Mutating a nanobody against an archaeal 8-oxo-dGTP diphosphatase

The starting design was a 125-residue nanobody that sat against the target, an archaeal 8-oxo-dGTP diphosphatase, through its CDR2 and CDR3 loops. All structures and binding changes here were computer predictions, with nothing measured at the bench. Numbering runs sequentially along each chain, without an antibody scheme.

Target: MEEYPVLVAAAIIVSGGKVLVSRKHEDSRFGPGKWEFPGGKVDFGEHPEASVRRELNEELGIDVETGPLYEILSHVYEIGGEKRHVVILFYLCRIVDGTPSSLESQEFAWVDRTELGSLSFVEGDLPIVDMLQNDSGVWSIRGQDRKI

Starting nanobody: QVQLVESGGGSVQAGGSLRLSCAASGRTSSILAIAWFRQAPGKERENVAVIFWETGKTYYAESVKGRFTISRDNAKNTVYLQMNSLKPEDTAVYYCAARAVNGPPSSDEDDYAYWGQGTQVTVSS

Structure prediction before any mutation:
Amino acid sequence: MEEYPVLVAAAIIVSGGKVLVSRKHEDSRFGPGKWEFPGGKVDFGEHPEASVRRELNEELGIDVETGPLYEILSHVYEIGGEKRHVVILFYLCRIVDGTPSSLESQEFAWVDRTELGSLSFVEGDLPIVDMLQNDSGVWSIRGQDRKI
Amino acid sequence: QVQLVESGGGSVQAGGSLRLSCAASGRTSSILAIAWFRQAPGKERENVAVIFWETGKTYYAESVKGRFTISRDNAKNTVYLQMNSLKPEDTAVYYCAARAVNGPPSSDEDDYAYWGQGTQVTVSS
Repeated sequence: MEEYPVLVAAAIIVSGGKVLVSRKHEDSRFGPGKWEFPGGKVDFGEHPEASVRRELNEELGIDVETGPLYEILSHVYEIGGEKRHVVILFYLCRIVDGTPSSLESQEFAWVDRTELGSLSFVEGDLPIVDMLQNDSGVWSIRGQDRKI
Repeated sequence: QVQLVESGGGSVQAGGSLRLSCAASGRTSSILAIAWFRQAPGKERENVAVIFWETGKTYYAESVKGRFTISRDNAKNTVYLQMNSLKPEDTAVYYCAARAVNGPPSSDEDDYAYWGQGTQVTVSS
């Protein structure tokens, strides 16, 4: 069997100076109880932007509008000698309907820029956490006077 | 479904020390952070110190940095506030509060869903 990466799409949602993060279920195969950005695997035939919209609706009950691609990360997880290569597309997103609710398995939180370092994130998301901590522009909320 | 019980308040002369305790019970797995707040007579309630549950990362108000230490007992669901070099302006009712997962994007004390009853700290000259 050929080994190939799993493509994942994730959302970066900033509201009121806080970013939305989710905690993996305790029975997850890798990173149980660790924090991550909400999202999931891109399904066959699905655009990554559609994947993130679908996953946010399924997991949190919110509808999001996808904005620019923020960053692409690649990470190899290892579980008991088995390896999994994940390529993650991080999109800046906005909630356009709904309020987050824990619908499937993982808890969520809103944390500000200074609080990101106070959560235990999955290893593959650590570079995004570092980027967000150093990106003052992403935290600026101007009451939506921009037209998008 | 988190209950918080404070203890350890009392009276002390300026320069003295007190240690407050906050015992958490119930669904403690939903706790994101524990904070101490205080409210002096005629003043707004203010955040004094915060500890994040899983990592132990701490944050302090500028007015107490270097004098107060927040900590957590690894074996118990208990958070402490060690208050050293106490001043009369530290006189207040001190509250323990818990910030839980699944909350809205609020700020300051609105982030804290669960509160204790408070314990009085009085610092005399």

CDR2 residues F52, T55, K57 and Y59 covered a short target helix and the adjoining loop, from T114 to L119. CDR3 lay across the target's strands, with V101 on target W35, N102 along F108 and P105 on W110. Binder R99 and D111 formed salt bridges with target E115 and K18, respectively. Each variant was compared with the parent sequence, meaning the best design up to that point, and all mutations were in the binder.

Variant 1 combined P105->L, S106->G and S107->Y in CDR3. P105 had rested on target W110, the S106 backbone had hydrogen-bonded to target K18, and S107 had only grazed that lysine. Predicted binding was improved, and this became the parent sequence. L105 reached target S15 and K18 as well as W110, G106 kept the backbone bond, and Y107 lay against target G16, hydrogen-bonding to its backbone. The larger side chains probably covered more of this surface, though the gain could not be assigned to any one mutation.

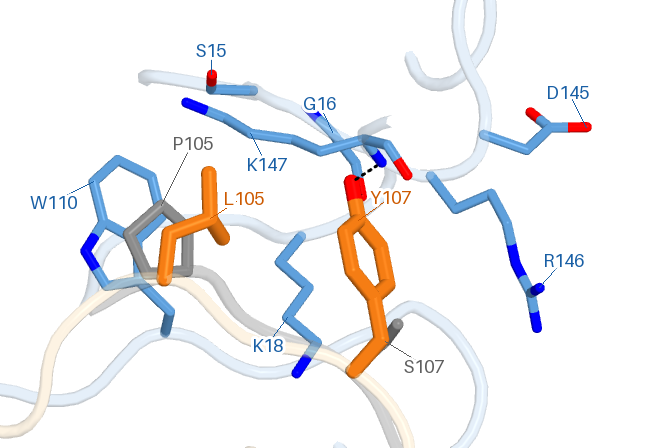
P105->L and S107->Y near target S15, G16, K18 and W110, with old side chains in gray, new ones in orange and target residues in blue. Dashes in these pictures mark polar contacts in a single prediction; the text follows the consensus of the predictions, so the two can differ.

Variant 2 carried R99->Y, L105->P, G106->Q and Y107->N. R99 had paired with target E115 and hydrogen-bonded to the W110 backbone, while the other three spanned target S15, G16, K18 and W110. The variant came out far behind in the prediction, with no reliable placement on the target. Tyrosine cannot form a salt bridge and proline has less reach than leucine, so there were several plausible causes.

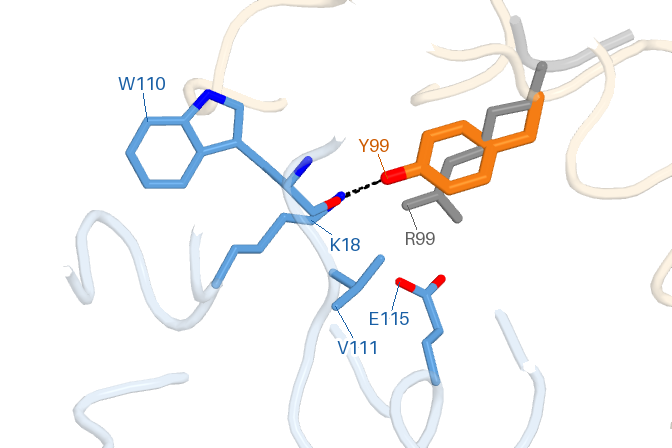
R99->Y beside target K18, W110, V111 and E115.

Variant 3 introduced T55->N, R99->L, G103->K and Y107->M. T55 had bonded to the target S118 backbone and touched S118 through S120. R99 had held target E115, G103 had skimmed F108 and W110, and Y107 had rested on G16. The set was computed to be strongly unfavorable, and the binding mode was uncertain. Losing the charge at 99 may have mattered, as may placing a long lysine where glycine had passed close to the target.

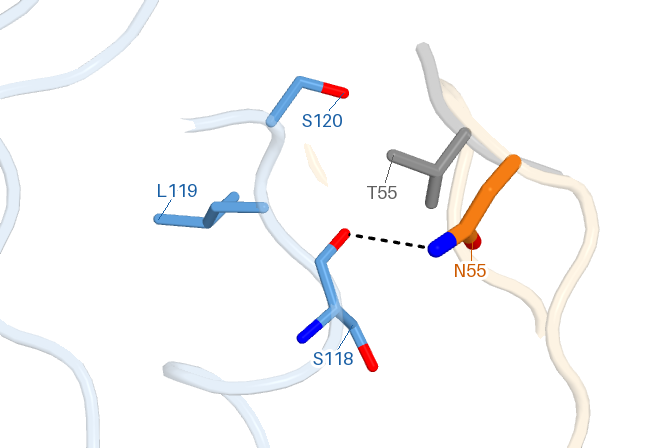
T55->N next to target S118, L119 and S120.

Variant 4 made one mutation, S29->K, at a CDR1 position that brushed target R23 and E107. Predicted binding was essentially unchanged, so the parent sequence stayed. K29 made only glancing contact with R23 and no salt bridge with E107, suggesting that this side chain was too peripheral to matter much.

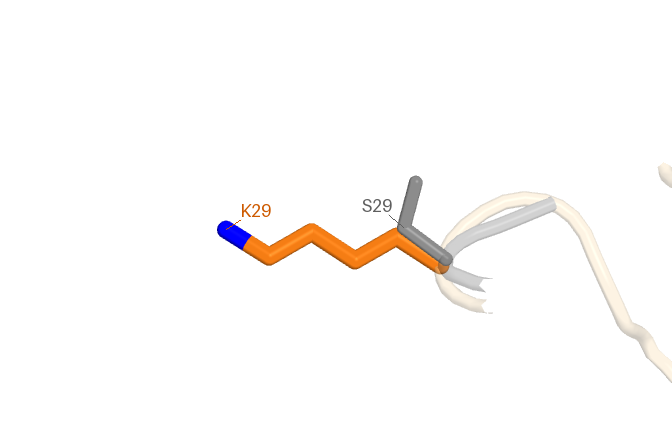
S29->K, with no target residue near enough to be drawn.

Variant 5 was N102->H alone. The asparagine had packed against target E107 and F108, hydrogen-bonding to the F108 backbone through both its main chain and its side chain. This variant was expected to be a much weaker binder, and no dependable complex emerged. A small amide suits an exposed strand backbone, and the bulkier histidine ring probably could not reproduce that geometry.

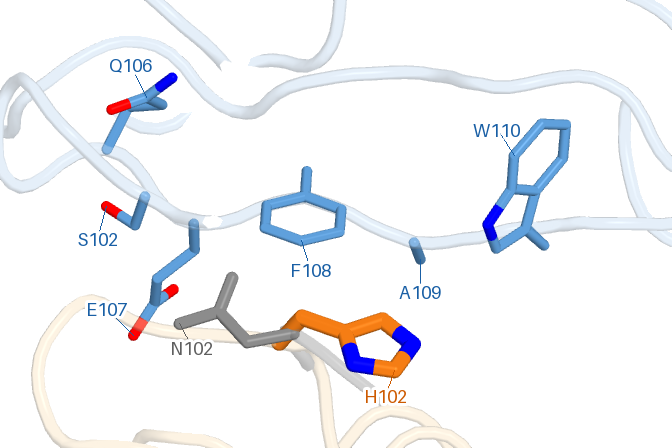
N102->H beside target Q106, E107, F108 and W110.

Variant 6 brought together R99->V, G106->Y and Y107->H. These positions had supplied the salt bridge to target E115, the backbone bond to K18 and the contact with G16, respectively. Predicted binding was sharply reduced, leaving the nanobody's position unresolved. All three replacements of R99 so far had removed its charge and fared badly, which suggested a need for arginine, but each came with other mutations. Here, tyrosine might also have disturbed the loop shape that G106 allowed.

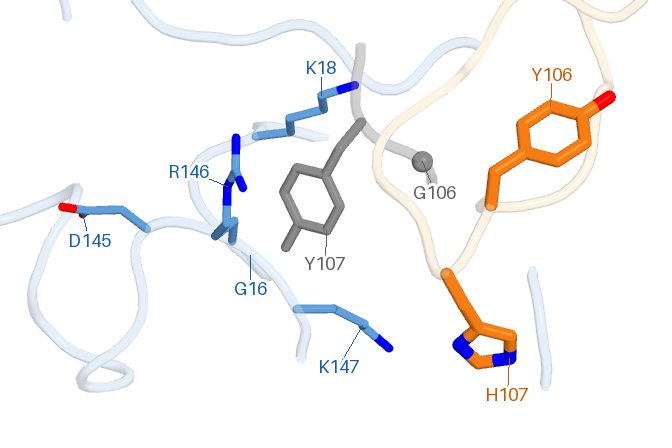
G106->Y and Y107->H near target G16 and K18, overlaid on the parent's pose.

Variant 7 changed only F52->W in CDR2, where phenylalanine had packed against target E115, S118 and L119. The mutation was expected to enhance affinity and joined the parent sequence. W52 touched the same residues, and binder L32 now packed on target W35. The larger ring probably filled the space at the end of the helix more fully, and may have settled the neighboring CDR1 against the target.

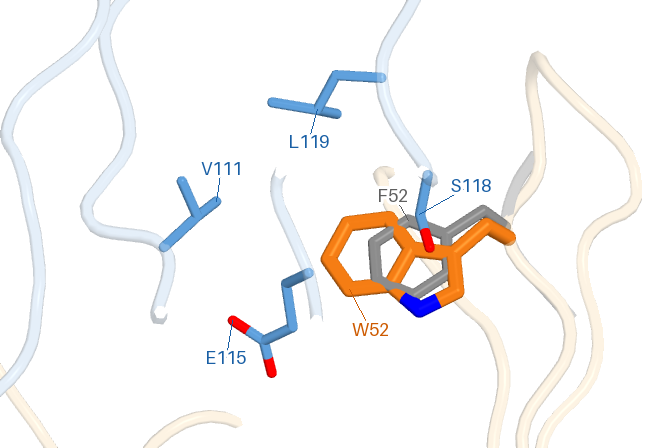
F52->W among target V111, E115, S118 and L119.

Variant 8 comprised K57->W, N102->S and L105->V. K57 had touched target S118 and hydrogen-bonded to the G117 backbone, N102 had gripped F108, and L105 had covered S15, K18 and W110. In the prediction it fell far behind, without a trustworthy pose. Serine and valine may have been too short to keep those contacts, and tryptophan was a poor mimic of a flexible lysine, but the effects could not be separated.

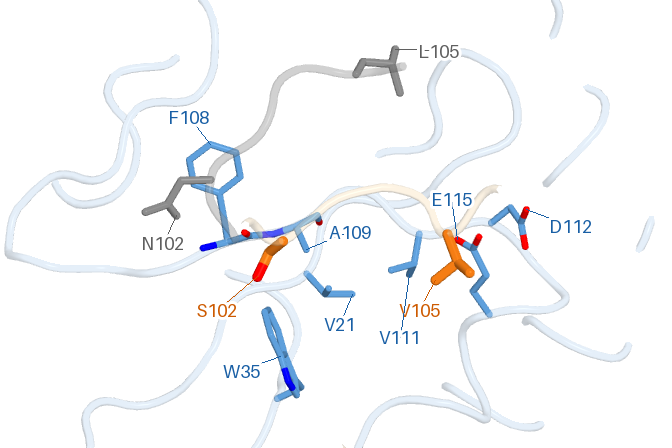
N102->S and L105->V superimposed on the parent's pose, with target W35, F108, A109 and V111.

Variant 9 was N102->G, removing the side chain that had packed on target F108 and bonded to its backbone. It was expected to reduce affinity greatly. G102 still made the main-chain hydrogen bond to F108, but the side-chain bond and packing were gone. Backbone pairing alone was apparently insufficient, and glycine may also have loosened the loop. Together with the histidine result, this pointed to a specific fit for asparagine.

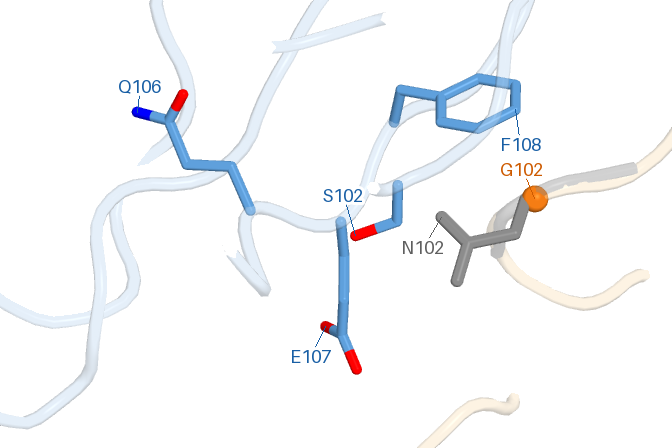
N102->G alongside target S102, Q106, E107 and F108.

Variant 10 contained S29->D, K57->E, N102->S and L105->I. S29 had been at the fringe of target R23, K57 on G117 and S118, N102 on F108, and L105 on S15, K18 and W110. The combination was computed to be highly unfavorable and gave no convincing complex. Losing N102 could have been enough, although the charge reversal at 57 and the altered branching at 105 may have contributed.

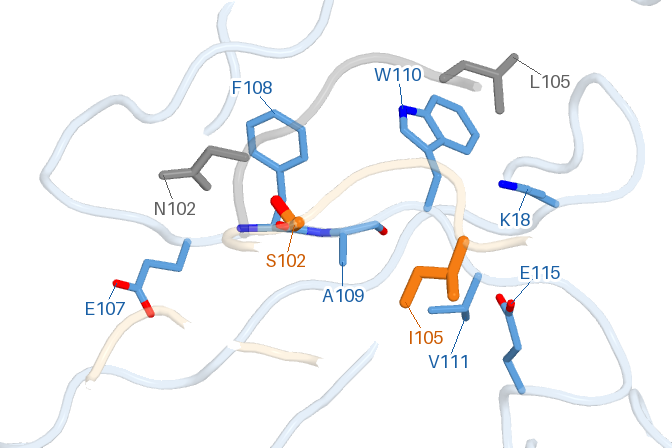
N102->S and L105->I near target K18, F108 and W110, laid over the parent's pose.

Variant 11 made Y59->F, A100->S, E109->P and D111->E. Y59 had hydrogen-bonded to target S118 and the T114 backbone, while A100 and E109 had no consistent target contact. D111 had paired with target K18 while lying near the like-charged E115. This variant came out ahead in the prediction and became the parent sequence. F59 lost the hydrogen bonds and barely met the helix, S100 and P109 stayed off the target, and E111 kept both charge interactions. Elsewhere, the binder's S29 backbone gained a bond to target R23, and Y107 packed on target K18. Proline may have steadied CDR3, or glutamate may have reached the lysine more comfortably, but the contacts did not clearly explain the gain.

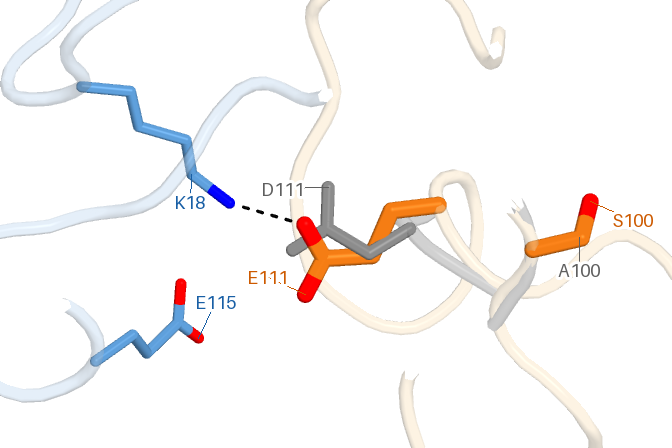
D111->E and A100->S, with target K18 and E115.

Variant 12 combined S30->T, L32->A, N102->G and G103->N. L32 had packed on target W35 and N102 had held F108, whereas S30 had only skirted R23 and G103 had grazed F108 and W110. Predicted binding was greatly reduced, and the pose was unreliable. N102->G had already been damaging alone, so little could be learned about the rest, though alanine would offer W35 less hydrophobic surface.

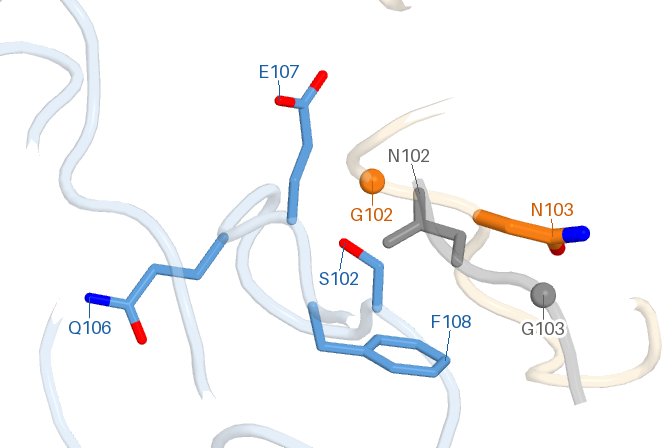
N102->G and G103->N overlaid on the parent's pose, near target Q106, E107 and F108.

Variant 13 was K57->L, at a position that by then simply packed against target S118. The result was expected to be a far weaker binder, with no well-defined placement. That modest contact did not explain so large a loss. Lysine's positive charge may have suited this acidic target, which would also fit the poor tryptophan and glutamate variants.

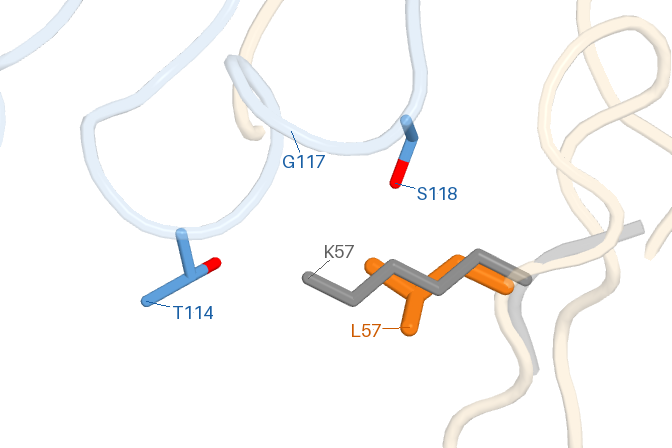
K57->L by target T114, G117 and S118, superimposed on the parent's pose.

Variant 14 carried L32->I, V101->W and L105->W. L32 and V101 had both packed on target W35, with V101 also touching target E107, and L105 had lain over S15, K18 and W110. These mutations were expected to reduce affinity substantially, and no credible pose was found. Tryptophan may have overcrowded sites already filled by smaller aliphatic side chains, though no mutation was isolated.

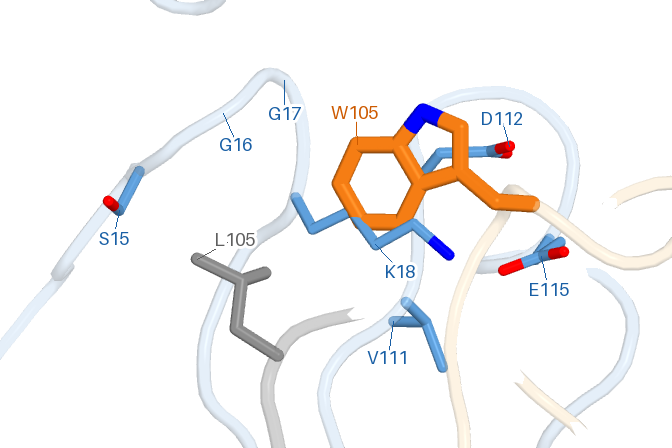
L105->W near target S15, G16 and K18, laid over the parent's pose.

Variant 15 was L105->P, restoring the starting residue where leucine had contacted target S15, K18 and W110. Predicted binding was much reduced, and the complex could not be placed with confidence. In the starting design proline had touched only W110, so leucine's wider coverage probably mattered. Proline had been compatible with that original pose, however, so the size of the loss may have depended on the mutations acquired since.

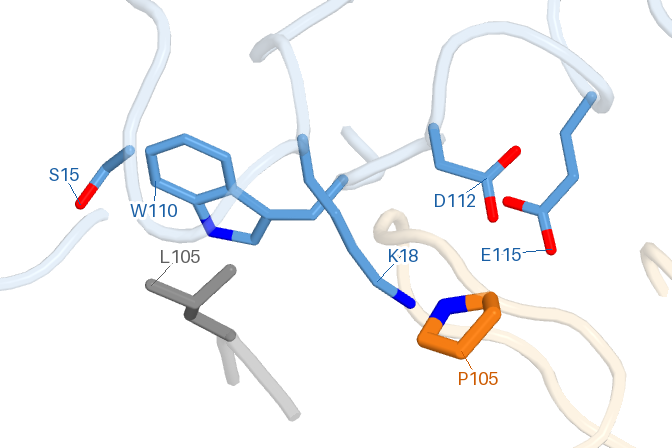
L105->P with target S15, K18 and W110, overlaid on the parent's pose.

The best design overall was variant 11, which came out far ahead of the start in the prediction and had a confidently modelled interface. It carried F52->W, Y59->F, A100->S, P105->L, S106->G, S107->Y, E109->P and D111->E.

Final nanobody: QVQLVESGGGSVQAGGSLRLSCAASGRTSSILAIAWFRQAPGKERENVAVIWWETGKTFYAESVKGRFTISRDNAKNTVYLQMNSLKPEDTAVYYCAARSVNGPLGYDPDEYAYWGQGTQVTVSS

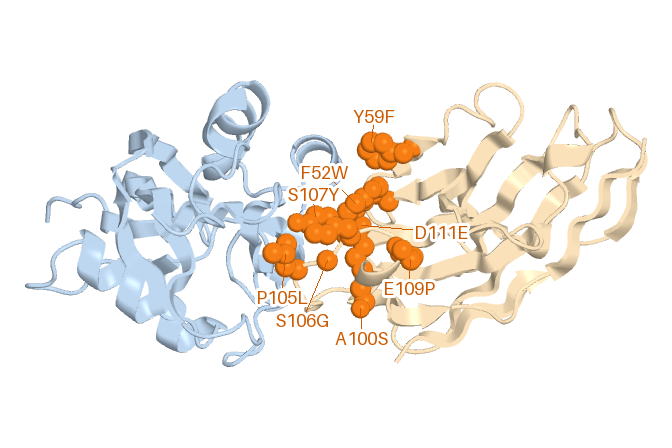
The final complex, with the target in pale blue, the binder in pale orange and side chains differing from the start as orange spheres.

For this target, the predictions favored a binder that held both the strands and the short helix. Single mutations gave the clearest support for four binder positions: asparagine at 102 to bond with the target F108 backbone, leucine at 105 over S15, K18 and W110, tryptophan at 52 against E115, S118 and L119, and lysine at 57 beside S118.

Less directly, they favored arginine at 99 for target E115, an acid at 111 for K18, glycine and tyrosine at 106 and 107 near K18 and G16, and modest aliphatic residues at 32 and 101 on W35. Binder E54 and T55 added hydrogen bonds to the target backbone at S120 and S118. Position 29 tolerated lysine, and the Y59 hydroxyl appeared dispensable. The predictions argued against replacing N102, putting proline back at 105 or leucine at 57 and, more tentatively, removing the charge at 99 or crowding CDR3 with tryptophans.